# Tuning a nanobody against the sulfurtransferase TusA

Our starting design was a 125-residue nanobody set against a largely helical face of TusA, a sulfurtransferase from Alphaproteobacteria.

Target: MNCDKYYYRVIDLSGLRCPIPVLRLKKELNTEKSGSIIKVFTTDPATLKDFEIFCNKTGDIIIKSFKESDKFVFIIRKKDKL

Starting binder: DVQLVESGGGLVNPGGSLRLSCAASGRTISDDAMGWFRQAPGKEREFVVAISFSGGTSDAVSLEGRFTISRDNAKNTVYLQINSLRPEDTAVYYCASAGYGDSDSDDELGVFDYWGQGTLVTVSS

This is the structural model for those sequences.
């Protein structure tokens, strides 16, 4: 019964240093439809604060963030309106 | 309508210091991610130092900490402090910014929205 029913677009930003990961997130979210969900991997700890500040400003929603092994993982929903 | 204008370049002796300025108009850059890049003759443009949305900074490790970014929000300006100048630091230095909003930038570095036209730093040999 261990089933992931959501198929996320996965964006791997591992190995990138600030501010590149958050600027890449910005570009990737530009192409996402309203309400779409993406999964993002990073390794730079600065992304914890950078992503939070960015998403709070833009209205995109970090649904979930956590550390898995040596990576940070973010599940992010593109804001719903234009 | 958005402009980034670098200034402060010039001829300088090895071992010297120099501060470059990047003044922005048409947009407030206090909340932007900002970066400094450089391009030496015959080379590709390379990363020097940046400051992120959170205020955290990172620099190119090969530059040995000789380059420091700072910003003055009251003047809508960022600075690049260059210490212990070497002849290999001779290059055109560019300022770049990225804000929160969508952008039509097609820049090959892919992530910054606006670029200045550069200021030349020449370190005598």
């Amino acid at each position: 019964m261990n089933c992931d029913k959501y198929y996320y677009r996965v964006i791997d930003l591992s190995g990138l240093r600030c501010p590149i990961p958050v600027l890449r997130l910005k570009k990737e979210l530009n192409t996402e439809k309203s309400g779409s969900i993406i999964k993002v991997f990073t390794t730079d700890p600065a992304t914890l604060k950078d992503f939070e500040i960015f998403c709070n400003k833009t209205g995109d929603i970090i649904i979930k963030s956590f550390k898995e092994s040596d990576k940070f993982v973010f599940i992010i929903r593109k804001k719903d309106k234009l | 309508d958005v402009q980034l204008v670098e200034s402060g370049g010039g001829l300088v002796n090895p071992g010297g210091s120099l501060r470059l300025s990047c003044a922005a108009s048409g947009r407030t850059i206090s909340d932007d991610a900002m970066g400094w890049f450089r391009q030496a003759p015959g080379k590709e443009r390379e990363f020097v130092v940046a400051i992120s949305f959170s205020g955290g900074t990172s620099d190119a490790v090969s530059l040995e900490g000789r380059f420091t970014i700072s910003r003055d929000n009251a003047k809508n300006t960022v600075y690049l402090q260059i210490n212990s100048l070497r002849p290999e630091d001779t290059a055109v230095y560019y300022c770049a910014s990225a804000g929160y909003g969508d952008s039509d930038s097609d820049d090959e570095l892919g992530v910054f929205d606006y670029w200045g036209q550069g200021t030349l730093v020449t370190v005598s040999s």

Numbering runs sequentially along each chain, without an antibody scheme. Every structure and binding change here was predicted by computation, not observed.

The binder's CDR2 lay across target R17, C18, P19 and D50, with its F53 against target V22, L23 and F54. CDR3 ran past target L23, K26 and N30. Binder D31 and D113 formed salt bridges with target K57 and K26, respectively. Each trial edited the best design so far, which we'll call the template.

## Trial 1: F53V/D113N

The predicted consequence of F53V/D113N was weaker binding. The edits shrank a CDR2 side chain in a hydrophobic patch and removed the CDR3 charge paired with target K26. Either could have hurt, but no reliable pose emerged to tell us. The template stayed.

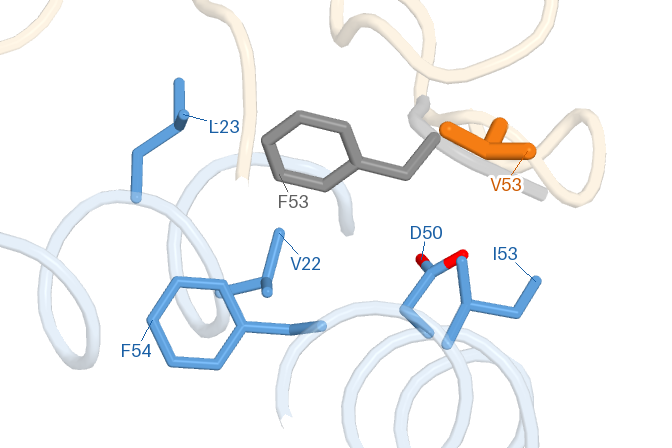
F53V near target V22, L23, D50, I53 and F54, with the old side chain gray, the new one orange and target residues blue. Throughout, dashed lines are the polar contacts of just the one model drawn; only those that persist from model to model count as bonds in the text.

## Trial 2: A98M/Y100F

Carrying A98M/Y100F, the binder was predicted to bind better, and it became the template. In CDR3, alanine had reached only target L23; the long, flexible methionine also reached F54 and K26, hydrogen-bonding to the latter through its backbone. Binder F100 kept tyrosine's contacts with target F54, K57 and T58, so the hydroxyl looked dispensable.

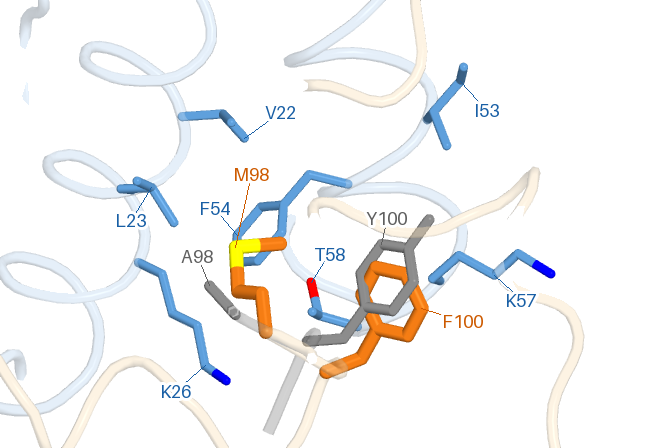
Y100F and A98M among target V22, L23, K26, I53, F54, K57 and T58.

## Trial 3: F53V/S58T

F53V/S58T improved predicted binding and was carried forward. Valine retained only the contact with target I53, while binder M98 spread onto target V22, perhaps using the vacated room. Binder T58, like serine, hydrogen-bonded to the backbone of target R17 and C18 and rested on I20. This cast suspicion on D113N in trial 1, although the template had since changed.

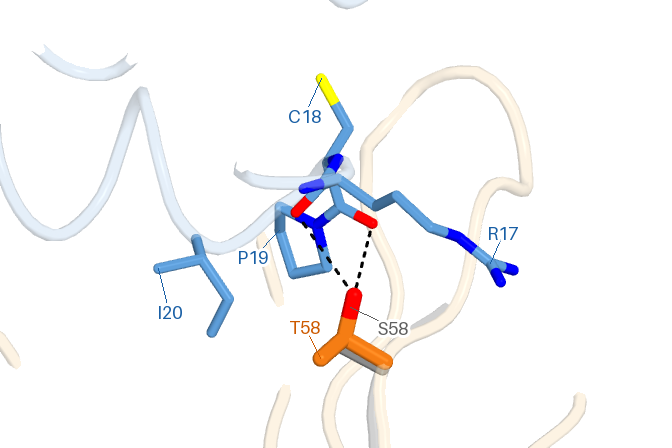
S58T beside target R17, C18, P19 and I20.

## Trial 4: F100Q/G101Q

With F100Q/G101Q, expected affinity fell sharply. Binder Q101 gained a backbone hydrogen bond to target K26, but Q100 lost target F54, and binder D31 lost its salt bridge. A polar amide was probably a poor substitute for a ring against that aromatic surface.

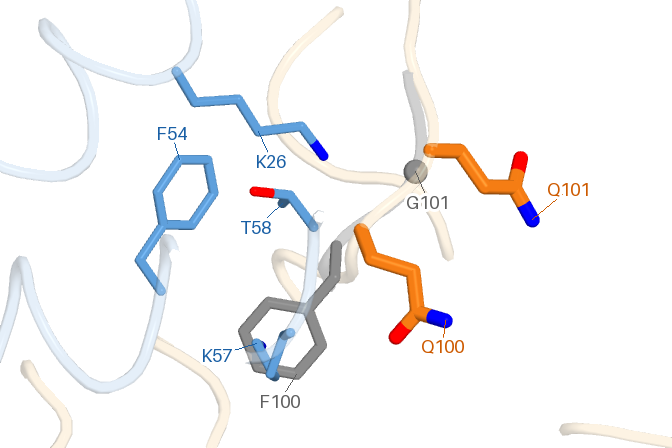
F100Q and G101Q near target K26, F54, K57 and T58.

## Trial 5: A50I/M98I

A50I/M98I resulted in much weaker predicted binding. Binder A50 had sat against target P19, and M98 had spanned target V22, L23, K26 and F54. Branched isoleucine may have crowded the first site or lacked the reach for the second, but the pose was too uncertain to say.

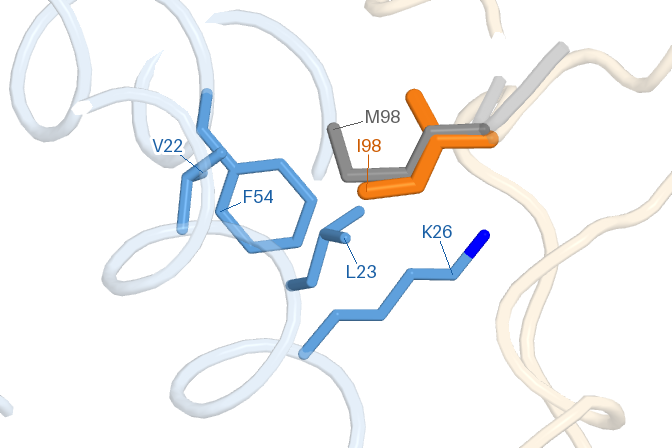
M98I with target V22, L23, K26 and F54.

## Trial 6: G101S/S103V

With G101S/S103V, the binder improved in modelled binding, giving us a new template. Position 101 still only grazed the target, while V103 gained a backbone hydrogen bond to target N30. Nearby, binder D102 gained a salt bridge to target K81, and D104 met target T31. The benefit plausibly came from how CDR3 settled as a whole.

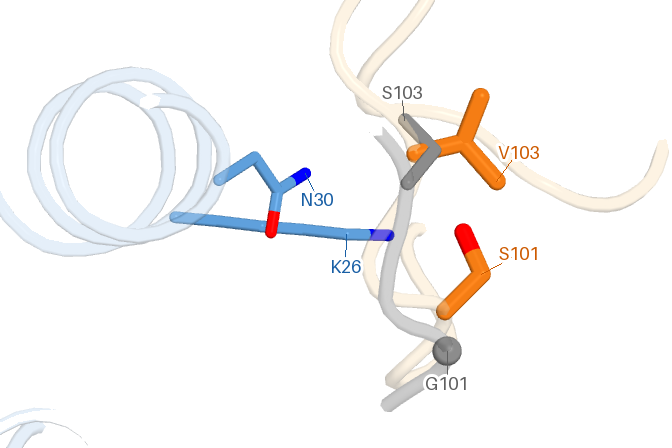
G101S and S103V near target K26 and N30.

## Trial 7: S54A/D102K

S54A/D102K greatly weakened predicted binding. Alanine touched target A46 and K49 but lacked serine's side-chain hydrogen bond to target D50. Binder K102 put a positive charge where aspartate had paired with target K78 and K81, and both salt bridges vanished. Either loss could have mattered.

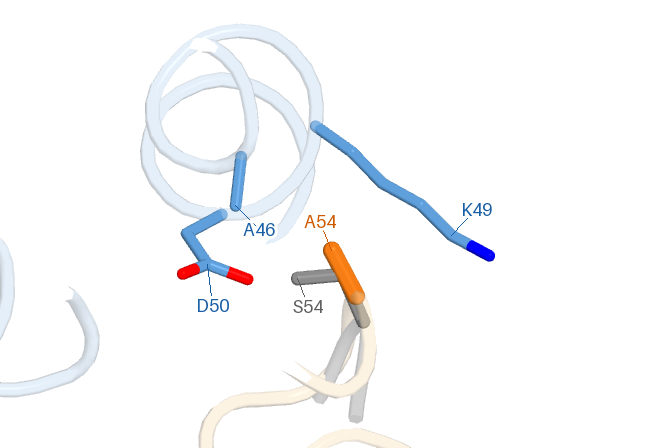
S54A beside target A46, K49 and D50.

## Trial 8: T58V/V103L

For T58V/V103L, computed affinity was lower. Valine matched threonine's shape, but without a hydroxyl it lost the hydrogen bonds to the backbone of target R17 and C18. Binder L103 added packing against target K26, K27 and N30, apparently too little to compensate.

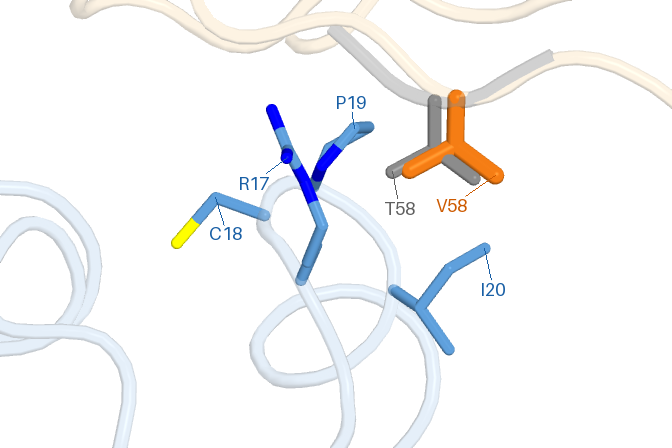
T58V beside target R17, C18, P19 and I20.

## Trial 9: G56S/V111T

The modelled effect of G56S/V111T was a large loss of binding. Binder S56 moved into contact with target C18, and T111 kept valine's contacts with target K26 and K27. Binder D104 and S105 let go of target T31 and K27, but the edited residues' own contacts did not explain the drop.

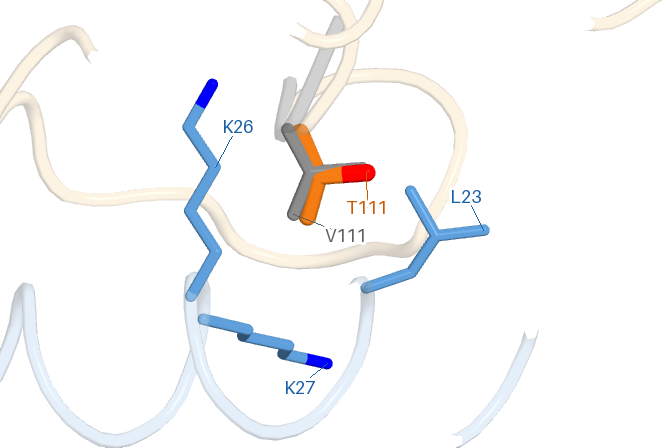
V111T near target L23, K26 and K27.

## Trial 10: F100Q/D102Q

Carrying F100Q/D102Q, the binder was badly impaired in predicted binding. Glutamine at 100 again lost target F54, and neutral Q102 gave up the salt bridges to target K78 and K81. Both edits echoed earlier losses, though we could not divide the blame.

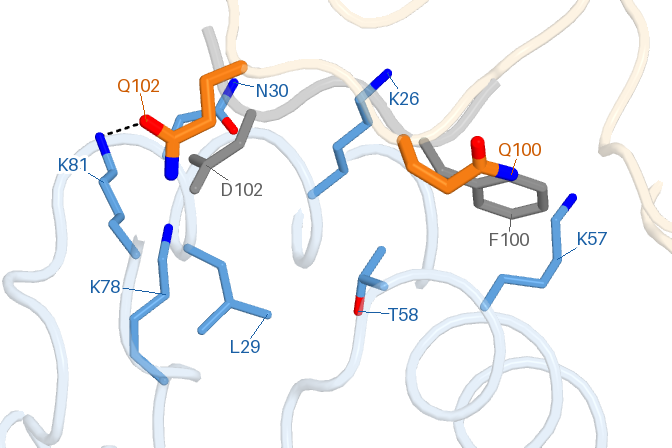
D102Q and F100Q with target K26, L29, N30, K57, T58, K78 and K81.

## Trial 11: S54G/D113E

S54G/D113E cut expected binding severely. Glycine lost both the side-chain and backbone hydrogen bonds to target D50, whereas binder E113 still paired with target K26. That pointed toward position 54, although the longer glutamate might also have disturbed CDR3, which lost contacts of its own.

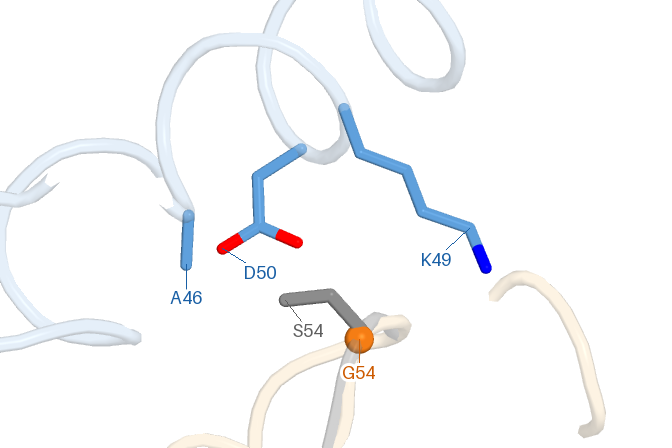
S54G beside target A46, K49 and D50.

## Trial 12: D31Q/G56S

Predicted affinity for D31Q/G56S was about the same, so the template stayed. In CDR1, glutamine replaced the salt bridge to target K57 with a hydrogen bond and still lay against target I53. Binder S56 again touched target C18. Its being tolerated here made V111T the likelier cause in trial 9.

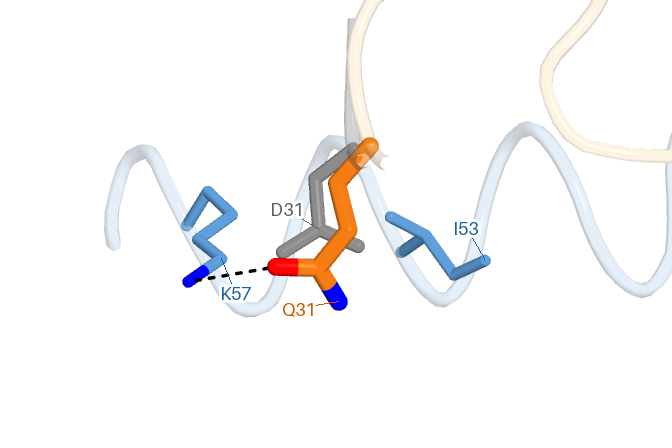
D31Q next to target I53 and K57.

## Trial 13: T58N/S101V

T58N/S101V brought a steep decline in predicted binding. Asparagine kept the hydrogen bond to target R17's backbone but lost the one to C18. Binder V101 remained peripheral, yet M98 and V103 lost backbone hydrogen bonds to the target, suggesting that the branched side chain had unsettled CDR3.

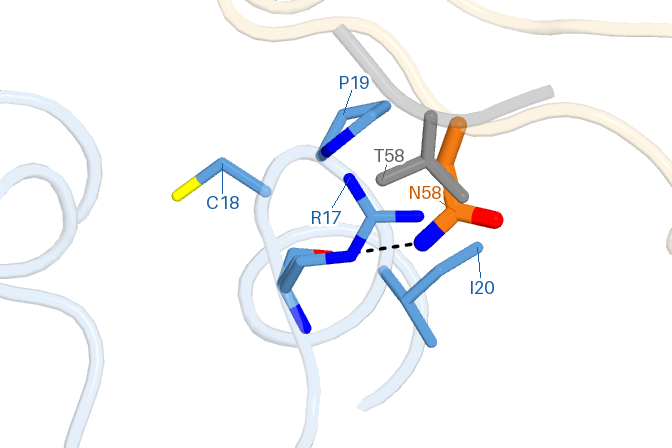
T58N beside target R17, C18, P19 and I20.

## Trial 14: A33T/F112H

Bearing A33T/F112H, the binder was predicted to bind far less well. In CDR1, threonine gained packing against target P19 and L23. In CDR3, the smaller, more polar histidine largely withdrew from target L23, which probably preferred phenylalanine, though crowding by threonine remained possible.

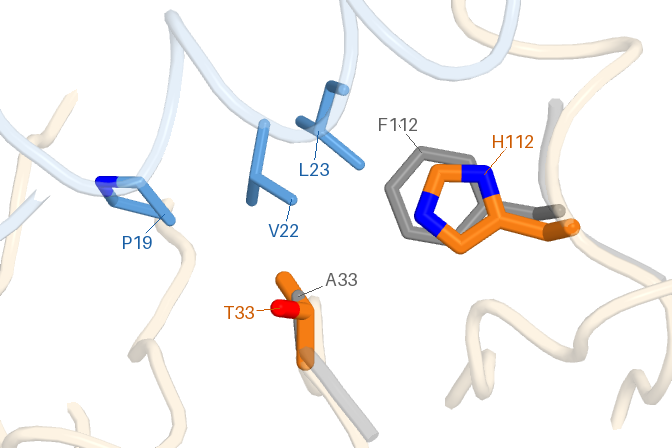
A33T and F112H around target P19, V22 and L23.

## Trial 15: D31V/D104Y

D31V/D104Y weakened modelled binding. Valine touched target K57 but could offer it no polar partner, and it lost target I53. Binder Y104 left target T31 and found no lasting contact, while neighboring D102 lost both salt bridges.

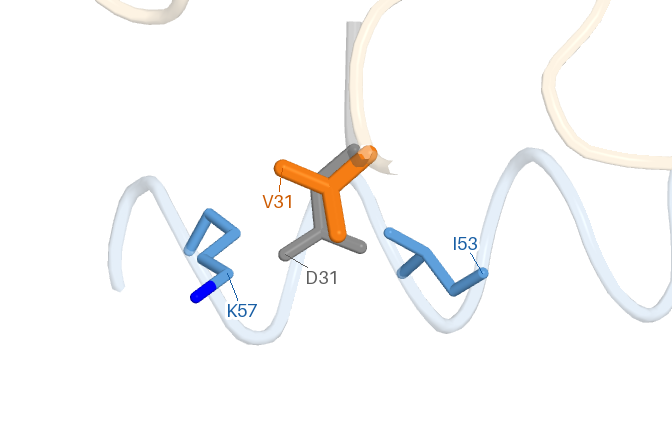
D31V next to target I53 and K57.

## Trial 16: V53I/S54D

Expected affinity dropped with V53I/S54D. The binder's new isoleucine added packing and a backbone hydrogen bond to target D50. But binder D54 placed a carboxylate beside that same acidic residue, and the side-chain hydrogen bonds to it from binder positions 52 and 54 disappeared, consistent with repulsion.

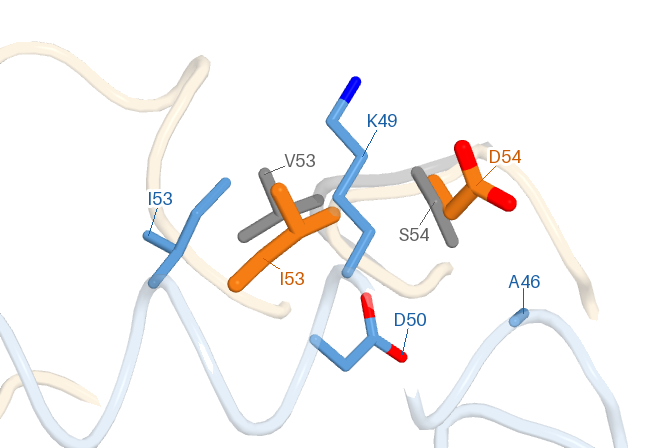
S54D and V53I near target A46, K49, D50 and I53.

## The final design

The best design came from trial 6 and carried F53V/S58T/A98M/Y100F/G101S/S103V. It was predicted to bind far better than the start, with a confidently modelled interface.

Final binder: DVQLVESGGGLVNPGGSLRLSCAASGRTISDDAMGWFRQAPGKEREFVVAISVSGGTTDAVSLEGRFTISRDNAKNTVYLQINSLRPEDTAVYYCASMGFSDVDSDDELGVFDYWGQGTLVTVSS

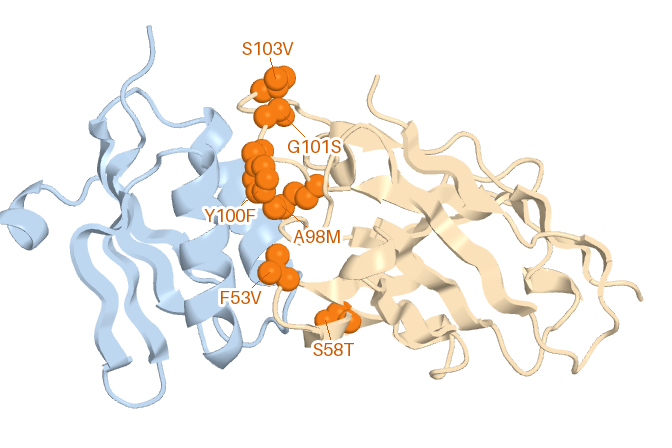
The final complex, with the target pale blue, the binder pale orange and side chains that differ from the start as orange spheres.

## What this target wants

Because edits came in pairs, these preferences are inferences. The predictions favor a hydrophobic center: flexible methionine at binder 98 across target V22, L23 and F54, with phenylalanines at binder 100 and 112 on target F54 and L23. Valine suffices at binder 53.

Around that center, they favor small hydroxyl side chains: binder S52 and S54 for target D50, and binder T58 for the backbone of target R17 and C18. The target's lysines favor acidic partners, with binder D102 facing K78 and K81, and binder D113 facing K26. Target K57 accepts aspartate or glutamine at binder 31. Binder S101 and V103 suit a CDR3 whose backbone follows target K26, K27 and N30.

The predictions argue against polar replacements at binder 100, 111 and 112, losing the hydroxyl at binder 54 or 58, and placing like charges beside target D50 or K78 and K81. Extra packing is unlikely to pay when it costs those polar contacts.